Mutating a nanobody against a glycoside hydrolase family 19 domain

The target was a glycoside hydrolase family 19 catalytic domain-containing protein from Cyanophyceae: MGKTDHGRGPIELSWNYNYGQVGEALGVDLLANPDLVKLDGAIAFQTALWFWMTPQTPKPSCHAVMTGGWMPSPDDVSKGRAPGFGMTINIINGGLECSIPTNDKVRDRVGFYERFTQMLGVSMGENVYCDRMAHY

The starting nanobody, numbered sequentially along its chain, was: QVQLQESGGGLVQAGGSLRLSCAASGSLSNLYQVGWYRQAPGKEREFVAGIASGGITNYADSVKGRFTISRDNDTVYLQMNSLKPEDTAVYYCAALPRYYRRDSGVVLYWGQGTQVTVSS

Structure prediction before any mutation:
């Protein structure tokens, strides 16, 4: 196998693993029918919620990160990882969006986060970006 | 700057109980999370339990159901029940501040540690 397979290994392996886990949780065969995630609005939404709520070792769940249910290890701290919205970006798509200067995709995520925290009357908190955070 | 002081360690028989305390020199409102880590000889430091400023708790699987973390004003407690020889370690209090300087990044503050020894 080529270098491209290795470079895609962790993220692509995690994605296939997640499809199996989500499919089992939802009662649909997403490994056999991955396009259901795009074509069925209810499955698409449920898939996103499952992903947000489910830890994928060594990653905590985004839910735990934002609710205080995750305390970073000394190794995580040394890598700039801490609770906050930026850590959720790292969990979701860190390989493409973190450890680099903040791009438009991240600015869009943060823009929505800012709007919704304002609507709810809550602080955005610390660690909103992931540009100085080691990606997974 | 936060200074953390652990107390309550000691010798205890297997099956016994011990209560650790972690006093912070500043207000706990300046801390996002306070927790306990432990390090046995020859092993890496491992997470034990944590409590966030909102009261949400988190436990390592190895201590769930036996240990309880709680807080009161400027002190965080770890109630350790049904202690096992495997719980023998130096226990460290650690704190994650609520606010960081952007230029210094994320830091954990550490206490000096307190020895817990569980005899069989």
């Amino acid at each position: 196998m080529g270098k491209t397979d290795h470079g895609r290994g962790p993220i692509e392996l995690s994605w296939n693993y997640n499809y199996g886990q989500v499919g089992e949780a939802l009662g649909v065969d997403l490994l056999a029918n991955p396009d259901l995630v795009k074509l069925d609005g209810a499955i698409a939404f449920q898939t996103a919620l499952w992903f947000w709520m489910t830890p994928q070792t060594p990653k905590p769940s985004c839910h735990a990160v934002m609710t205080g249910g995750w305390m970073p290890s000394p190794d995580d701290v040394s890598k700039g990882r801490a609770p906050g919205f930026g850590m959720t970006i790292n969990i979701i798509n860190g390989g493409l969006e973190c450890s680099i200067p903040t791009n438009d995709k991240v600015r869009d995520r943060v823009g929505f986060y800012e709007r919704f925290t304002q609507m709810l009357g809550v602080s955005m908190g610390e660690n909103v970006y992931c540009d100085r955070m080691a990606h997974y | 700057q936060v200074q953390l002081q652990e107390s309550g360690g000691g010798l205890v028989q297997a099956g016994g109980s011990l209560r650790l305390s972690c006093a912070a020199s500043g207000s706990l409102s300046n801390l996002y999370q306070v927790g306990w880590y432990r390090q046995a000889p020859g092993k890496e430091r491992e997470f034990v339990a944590g409590i966030a400023s909102g009261g949400i708790t988190n436990y390592a699987d190895s201590v769930k159901g036996r240990f309880t973390i709680s807080r009161d004003n400027d002190t965080v407690y770890l109630q350790m029940n049904s202690l096992k020889p495997e719980d023998t370690a130096v226990y460290y209090c650690a704190a994650l501040p609520r606010y960081y300087r952007r230029d210094s990044g994320v830091v954990l503050y550490w206490g000096q540690g307190t020895q817990v020894t569980v005899s069989s």

Every structure and outcome here reflects a computed view of the interface, not a laboratory measurement.

1. Binding with N58→S/Y99→S/V106→P was predicted to improve, and this variant became the parent sequence. In CDR3, proline kept valine's contacts with target V77, G80 and A82, and may have stiffened the loop. The serines, at CDR2 position 58 and CDR3 position 99, only grazed target G69 and E126, giving up packing and the hydrogen bond to G69. Meanwhile binder Q33 gained a hydrogen bond to the target M71 backbone, and binder Y100 traded packing on target N127 for a hydrogen bond. No single mutation could be credited.

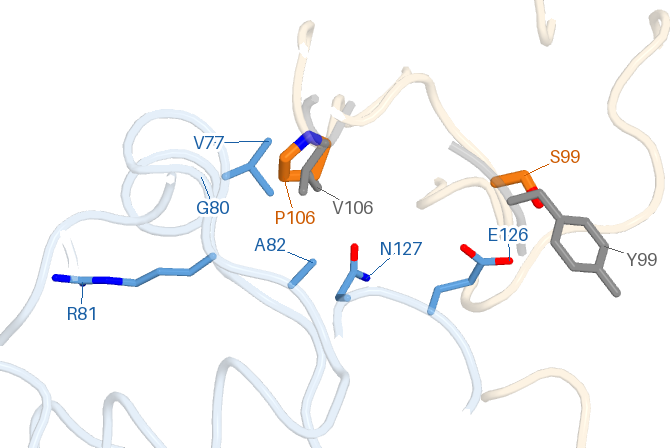
V106→P and Y99→S near target V77, G80, A82 and E126, with old side chains gray, new ones orange and target residues blue. Dashes in these pictures mark polar contacts in a single prediction; some don't hold up in repeat predictions, and the text doesn't count them.

2. For Q33→F/G50→I/R102→D, the predicted effect on binding was strongly unfavorable, and no reliable complex emerged. Q33 in CDR1 had packed on target M71 and hydrogen-bonded to the backbone of G68, W70 and M71, bonds a phenylalanine side chain cannot make. Isoleucine added bulk beside M71. In CDR3, aspartate replaced the arginine that had formed a salt bridge with target D131. Any of these could have contributed.

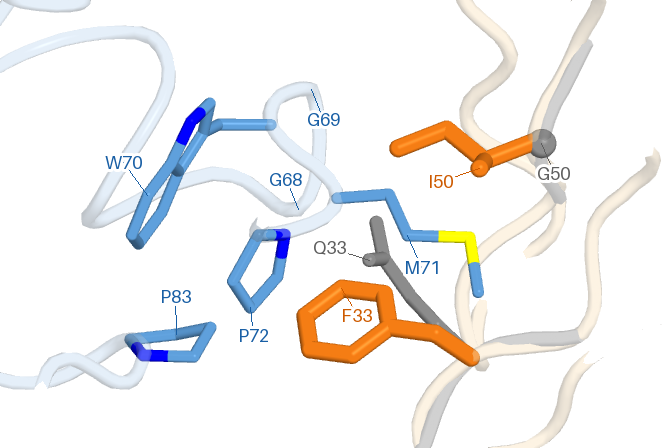
Q33→F and G50→I laid onto the parent's pose, near target G68, W70 and M71.

3. When G50→L/A94→D/R98→E was introduced into the parent sequence, predicted binding declined sharply, leaving no credible pose. Binder G50 and A94 had both brushed target M71, so leucine may have crowded it while aspartate put a charge beside its nonpolar side chain. Glutamate at CDR3 position 98 may also have repelled target E126.

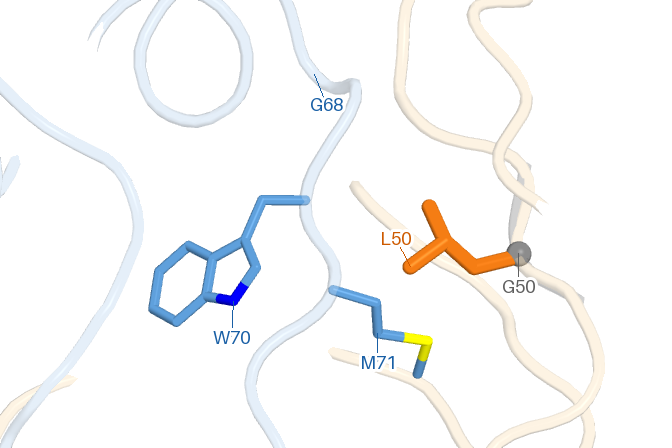
G50→L laid onto the parent's pose, near target G68, W70 and M71.

4. Binding with Y32→R/I56→Y/S99→G was predicted to hold, and the parent sequence was retained. Arginine in CDR1 still packed on target P83 and added a hydrogen bond to its backbone. Tyrosine in CDR2 reached target T67 as well as G68, glycine stayed marginal at E126, and binder Y100 regained packing on target N127. The extra contacts brought no clear benefit.

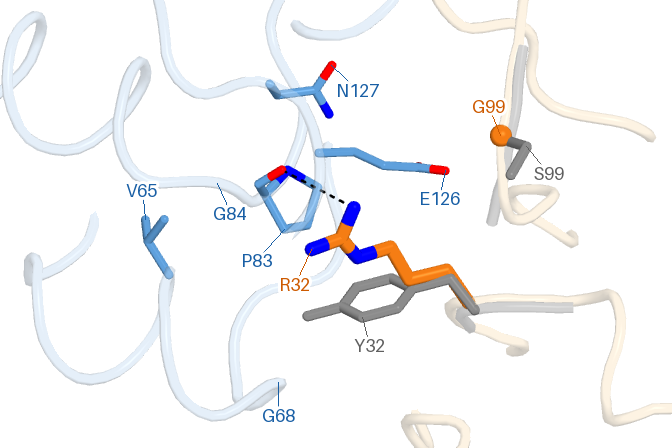
Y32→R and S99→G near target P83 and E126.

5. The computed effect of R102→E/P106→N/L108→I on binding was strongly unfavorable, with no dependable pose. Glutamate removed the positive partner of target D131. Polar asparagine replaced the proline lying against target V77, G80 and A82, and isoleucine reshaped a side chain that had rested on helical P74 and V77. The costs of these CDR3 changes could not be separated.

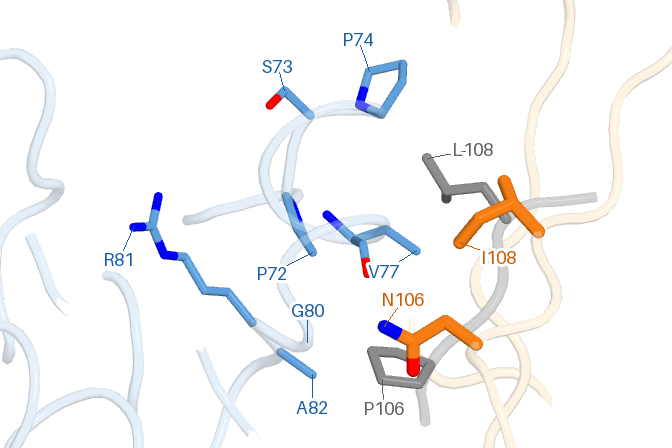
L108→I and P106→N laid onto the parent's pose, near target P74, V77, G80 and A82.

6. With Q33→F/V34→W/S58→H in the parent sequence, predicted binding fell steeply, and the complex could not be placed reliably. Phenylalanine again removed the glutamine that bonded to the target backbone. Tryptophan and histidine added rings where the binder had only skimmed target M71 and G69. Both variants containing Q33→F fared badly, which suggested, without proving, that the glutamine mattered.

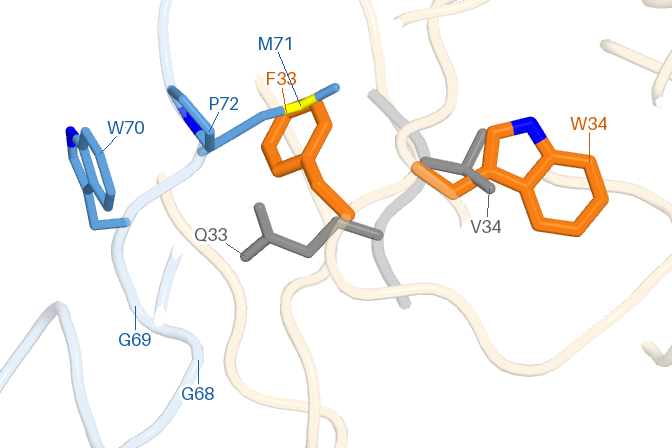
Q33→F and V34→W laid onto the parent's pose, near target G68, W70 and M71.

7. Binding with Y32→L was predicted to improve, and the mutation was carried forward. Leucine packed on target P83, as tyrosine had. Binder Q33 lost its hydrogen bond to target M71, while binder R102 no longer sat close to the like charge of target R132. A smaller aliphatic side chain may have suited the proline ring, though the contacts did not clearly explain the gain.

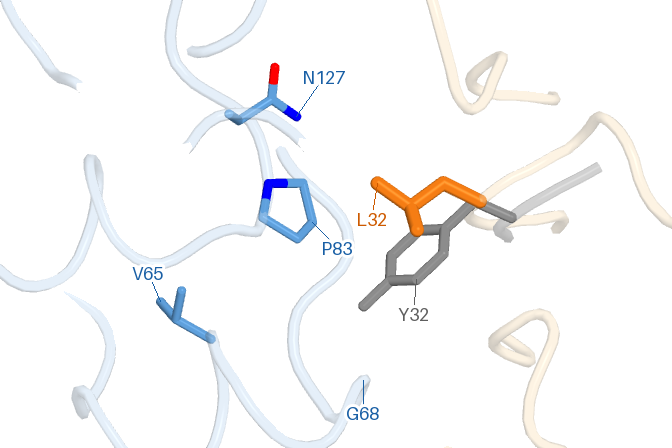
Y32→L near target V65, G68 and P83.

8. For L96→A, the modelled effect on binding was strongly unfavorable, and no convincing pose remained. This CDR3 leucine had spanned target P72 and P83. Alanine was probably too short to fill the nonpolar space between them.

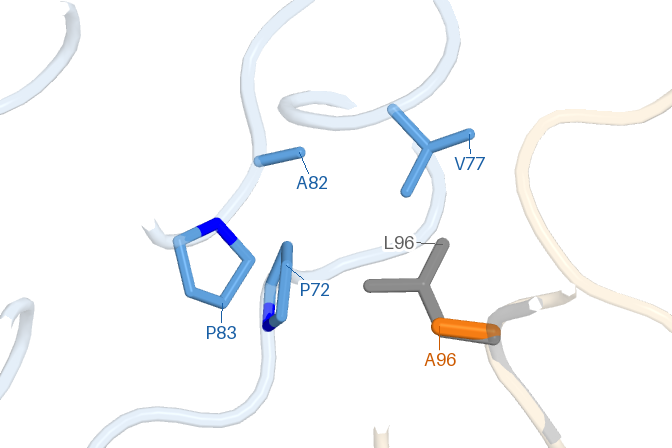
L96→A laid onto the parent's pose, near target P72 and P83.

9. When L96→H was introduced, predicted binding declined sharply. Histidine packed on target M71 and P72 and hydrogen-bonded to the P72 backbone, but lost P83. Elsewhere, binder Y100 packed on target N127, and binder R102 again approached target R132. Together with the alanine result, this suggested that position 96 needed a nonpolar side chain reaching both prolines.

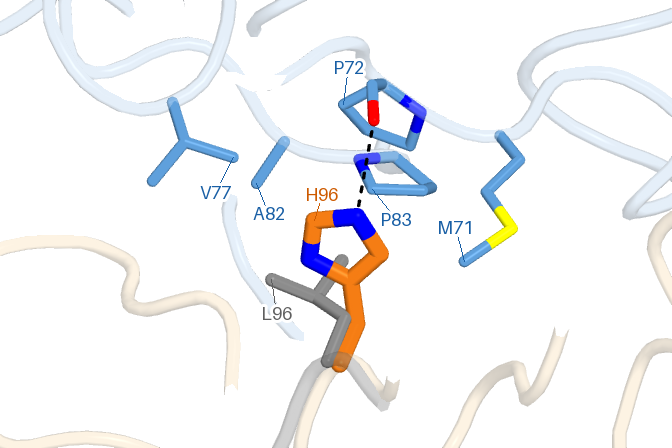
L96→H near target M71, P72 and P83.

10. Binding with A52→L/S58→T/P106→H was predicted to worsen greatly, and no trustworthy complex formed. In CDR2, A52 and S58 had lain against target G68 and G69, where larger side chains may not have fitted. Histidine also put a polar ring in place of the proline beside target V77, G80 and A82.

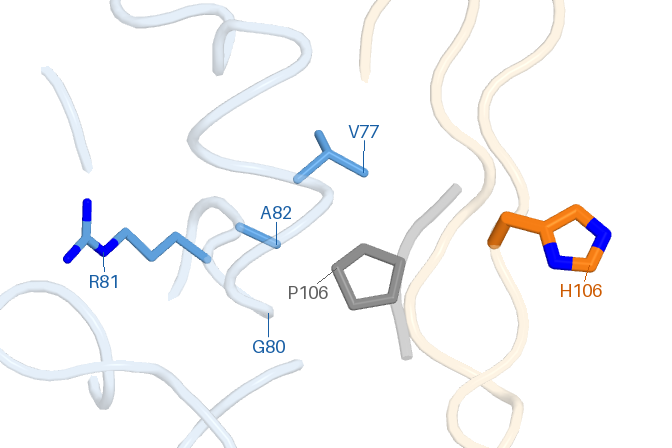
P106→H laid onto the parent's pose, near target V77, G80 and A82.

11. The predicted effect of R98→K on binding was essentially null, so the parent sequence stood. Lysine kept the positive charge and, like arginine, made only glancing contact with target E126. Binder R102 showed a salt bridge with target D131 but also sat near R132. Either basic residue seemed acceptable at this peripheral position.

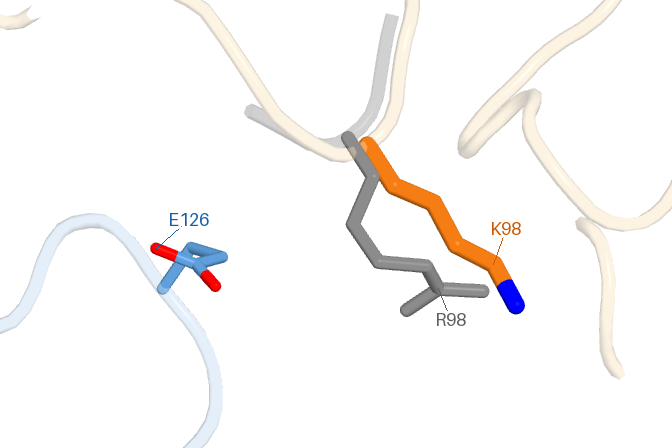
R98→K beside target E126.

12. When L32→R/S99→P/P106→R entered the parent sequence, computed binding dropped sharply, with no reliable pose. Arginine displaced the leucine on target P83, although it had been tolerated there in variant 4. That cast more suspicion on CDR3, where proline could have bent the backbone near target E126 and a long, charged arginine faced V77, G80 and A82.

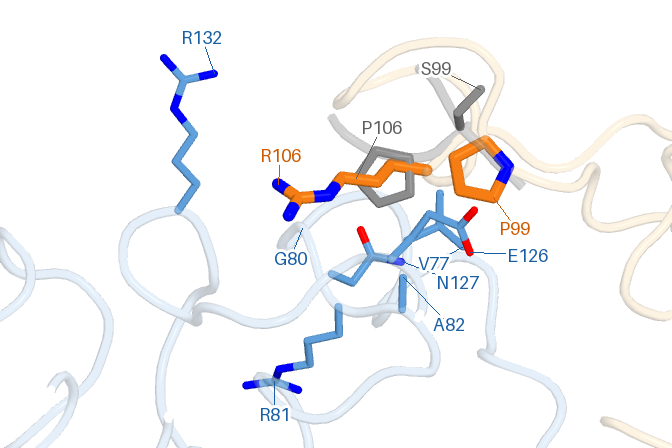
P106→R and S99→P near target V77, G80, A82 and E126.

13. Binding with G35→D/I56→Y/P106→T was predicted to be far worse, and the pose was unresolved. Tyrosine at 56, beside target G68, had also been tolerated in variant 4. Likelier causes were the charge added to CDR1 next to target M71, or the loss of the proline against V77.

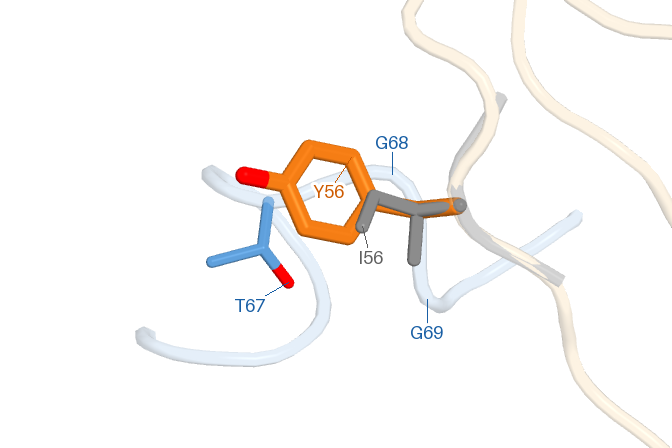
I56→Y laid onto the parent's pose, near target T67, G68 and G69.

14. For G54→N/I56→V/Y100→W, the predicted effect on binding was favorable, and this variant became the parent sequence. In CDR2, asparagine hydrogen-bonded to the backbone of target T67, where glycine had made no steady contact, and valine kept the packing on G68. In CDR3, the broader tryptophan ring packed on target A82 and N127, which tyrosine had only brushed. Binder S99 also settled against target E126, although binder R102 came near target R132. Either the new bond or the fuller packing could have driven the gain.

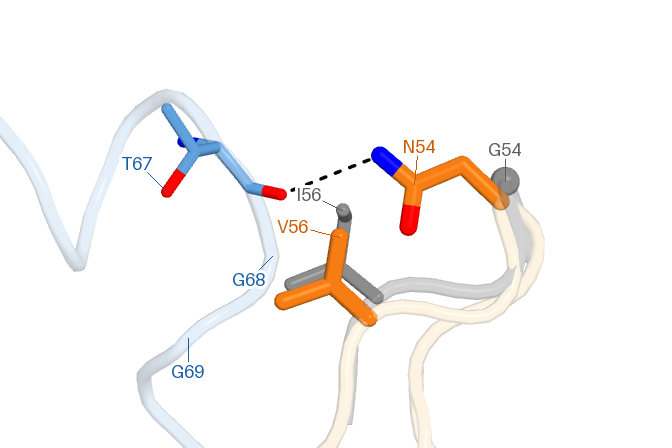
I56→V and G54→N near target T67, G68 and G69.

15. When L31→F/W100→K/R101→S was introduced, predicted binding held steady, and the parent sequence was kept. Binder positions 31 and 101 made no steady target contact before or after. Lysine lost tryptophan's packing on target A82 and N127, and binder S99 slipped off target E126. However, binder R98 formed a salt bridge with E126 and binder R102 packed on target Y129, which may have compensated.

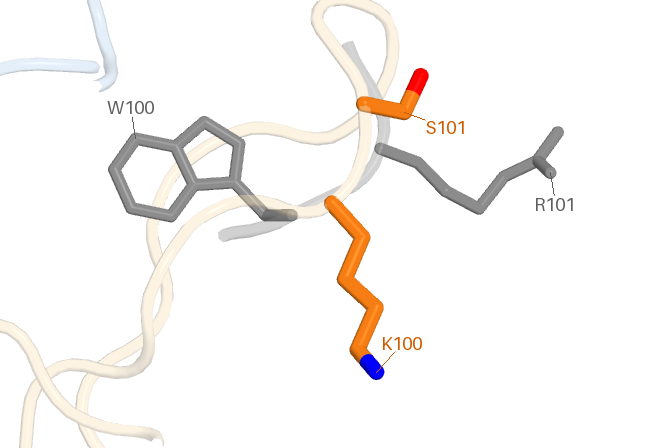
W100→K and R101→S, with the old binder laid onto the new pose and no target residue close enough to be drawn.

Variant 14 was the best design overall, with a confidently modelled interface and predicted binding far better than at the start. It carried Y32→L/G54→N/I56→V/N58→S/Y99→S/Y100→W/V106→P: QVQLQESGGGLVQAGGSLRLSCAASGSLSNLLQVGWYRQAPGKEREFVAGIASNGVTSYADSVKGRFTISRDNDTVYLQMNSLKPEDTAVYYCAALPRSWRRDSGPVLYWGQGTQVTVSS

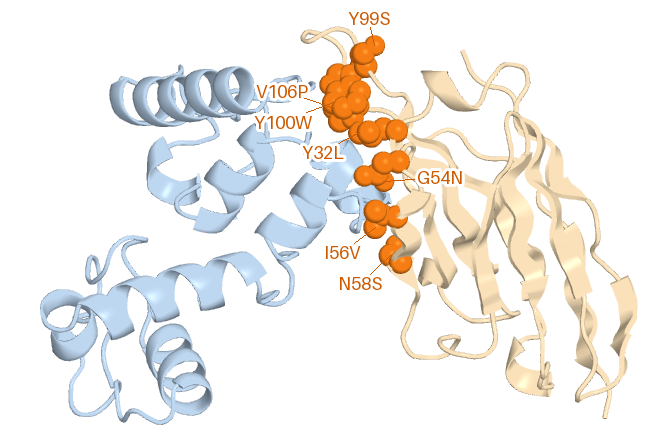
The final complex, with the target pale blue, the binder pale orange and side chains that differ from the start as orange spheres.

The predictions favored a binder that covered the target's nonpolar, proline-rich surface and hydrogen-bonded to its exposed backbone. The clearest evidence supported binder leucines at 96, spanning target P72 and P83, and at 32, against P83. Framework Y37, F47 and W110, never mutated, covered target M71 and P74, while binder P106 and L108 lay against target V77. Binder Q33 and N54 supplied polar groups for the target backbone at T67, G68 and W70, and binder R102 paired with target D131. Binder positions 56 and 98 to 100 allowed more variety.

The predictions argued against shortening L96 or making it polar. Less certainly, because these mutations came in groups, they also disfavored bulk or charge at binder positions 34, 35, 50 and 94 around target M71, phenylalanine at 33, acidic residues at 102, and polar or charged replacements for P106.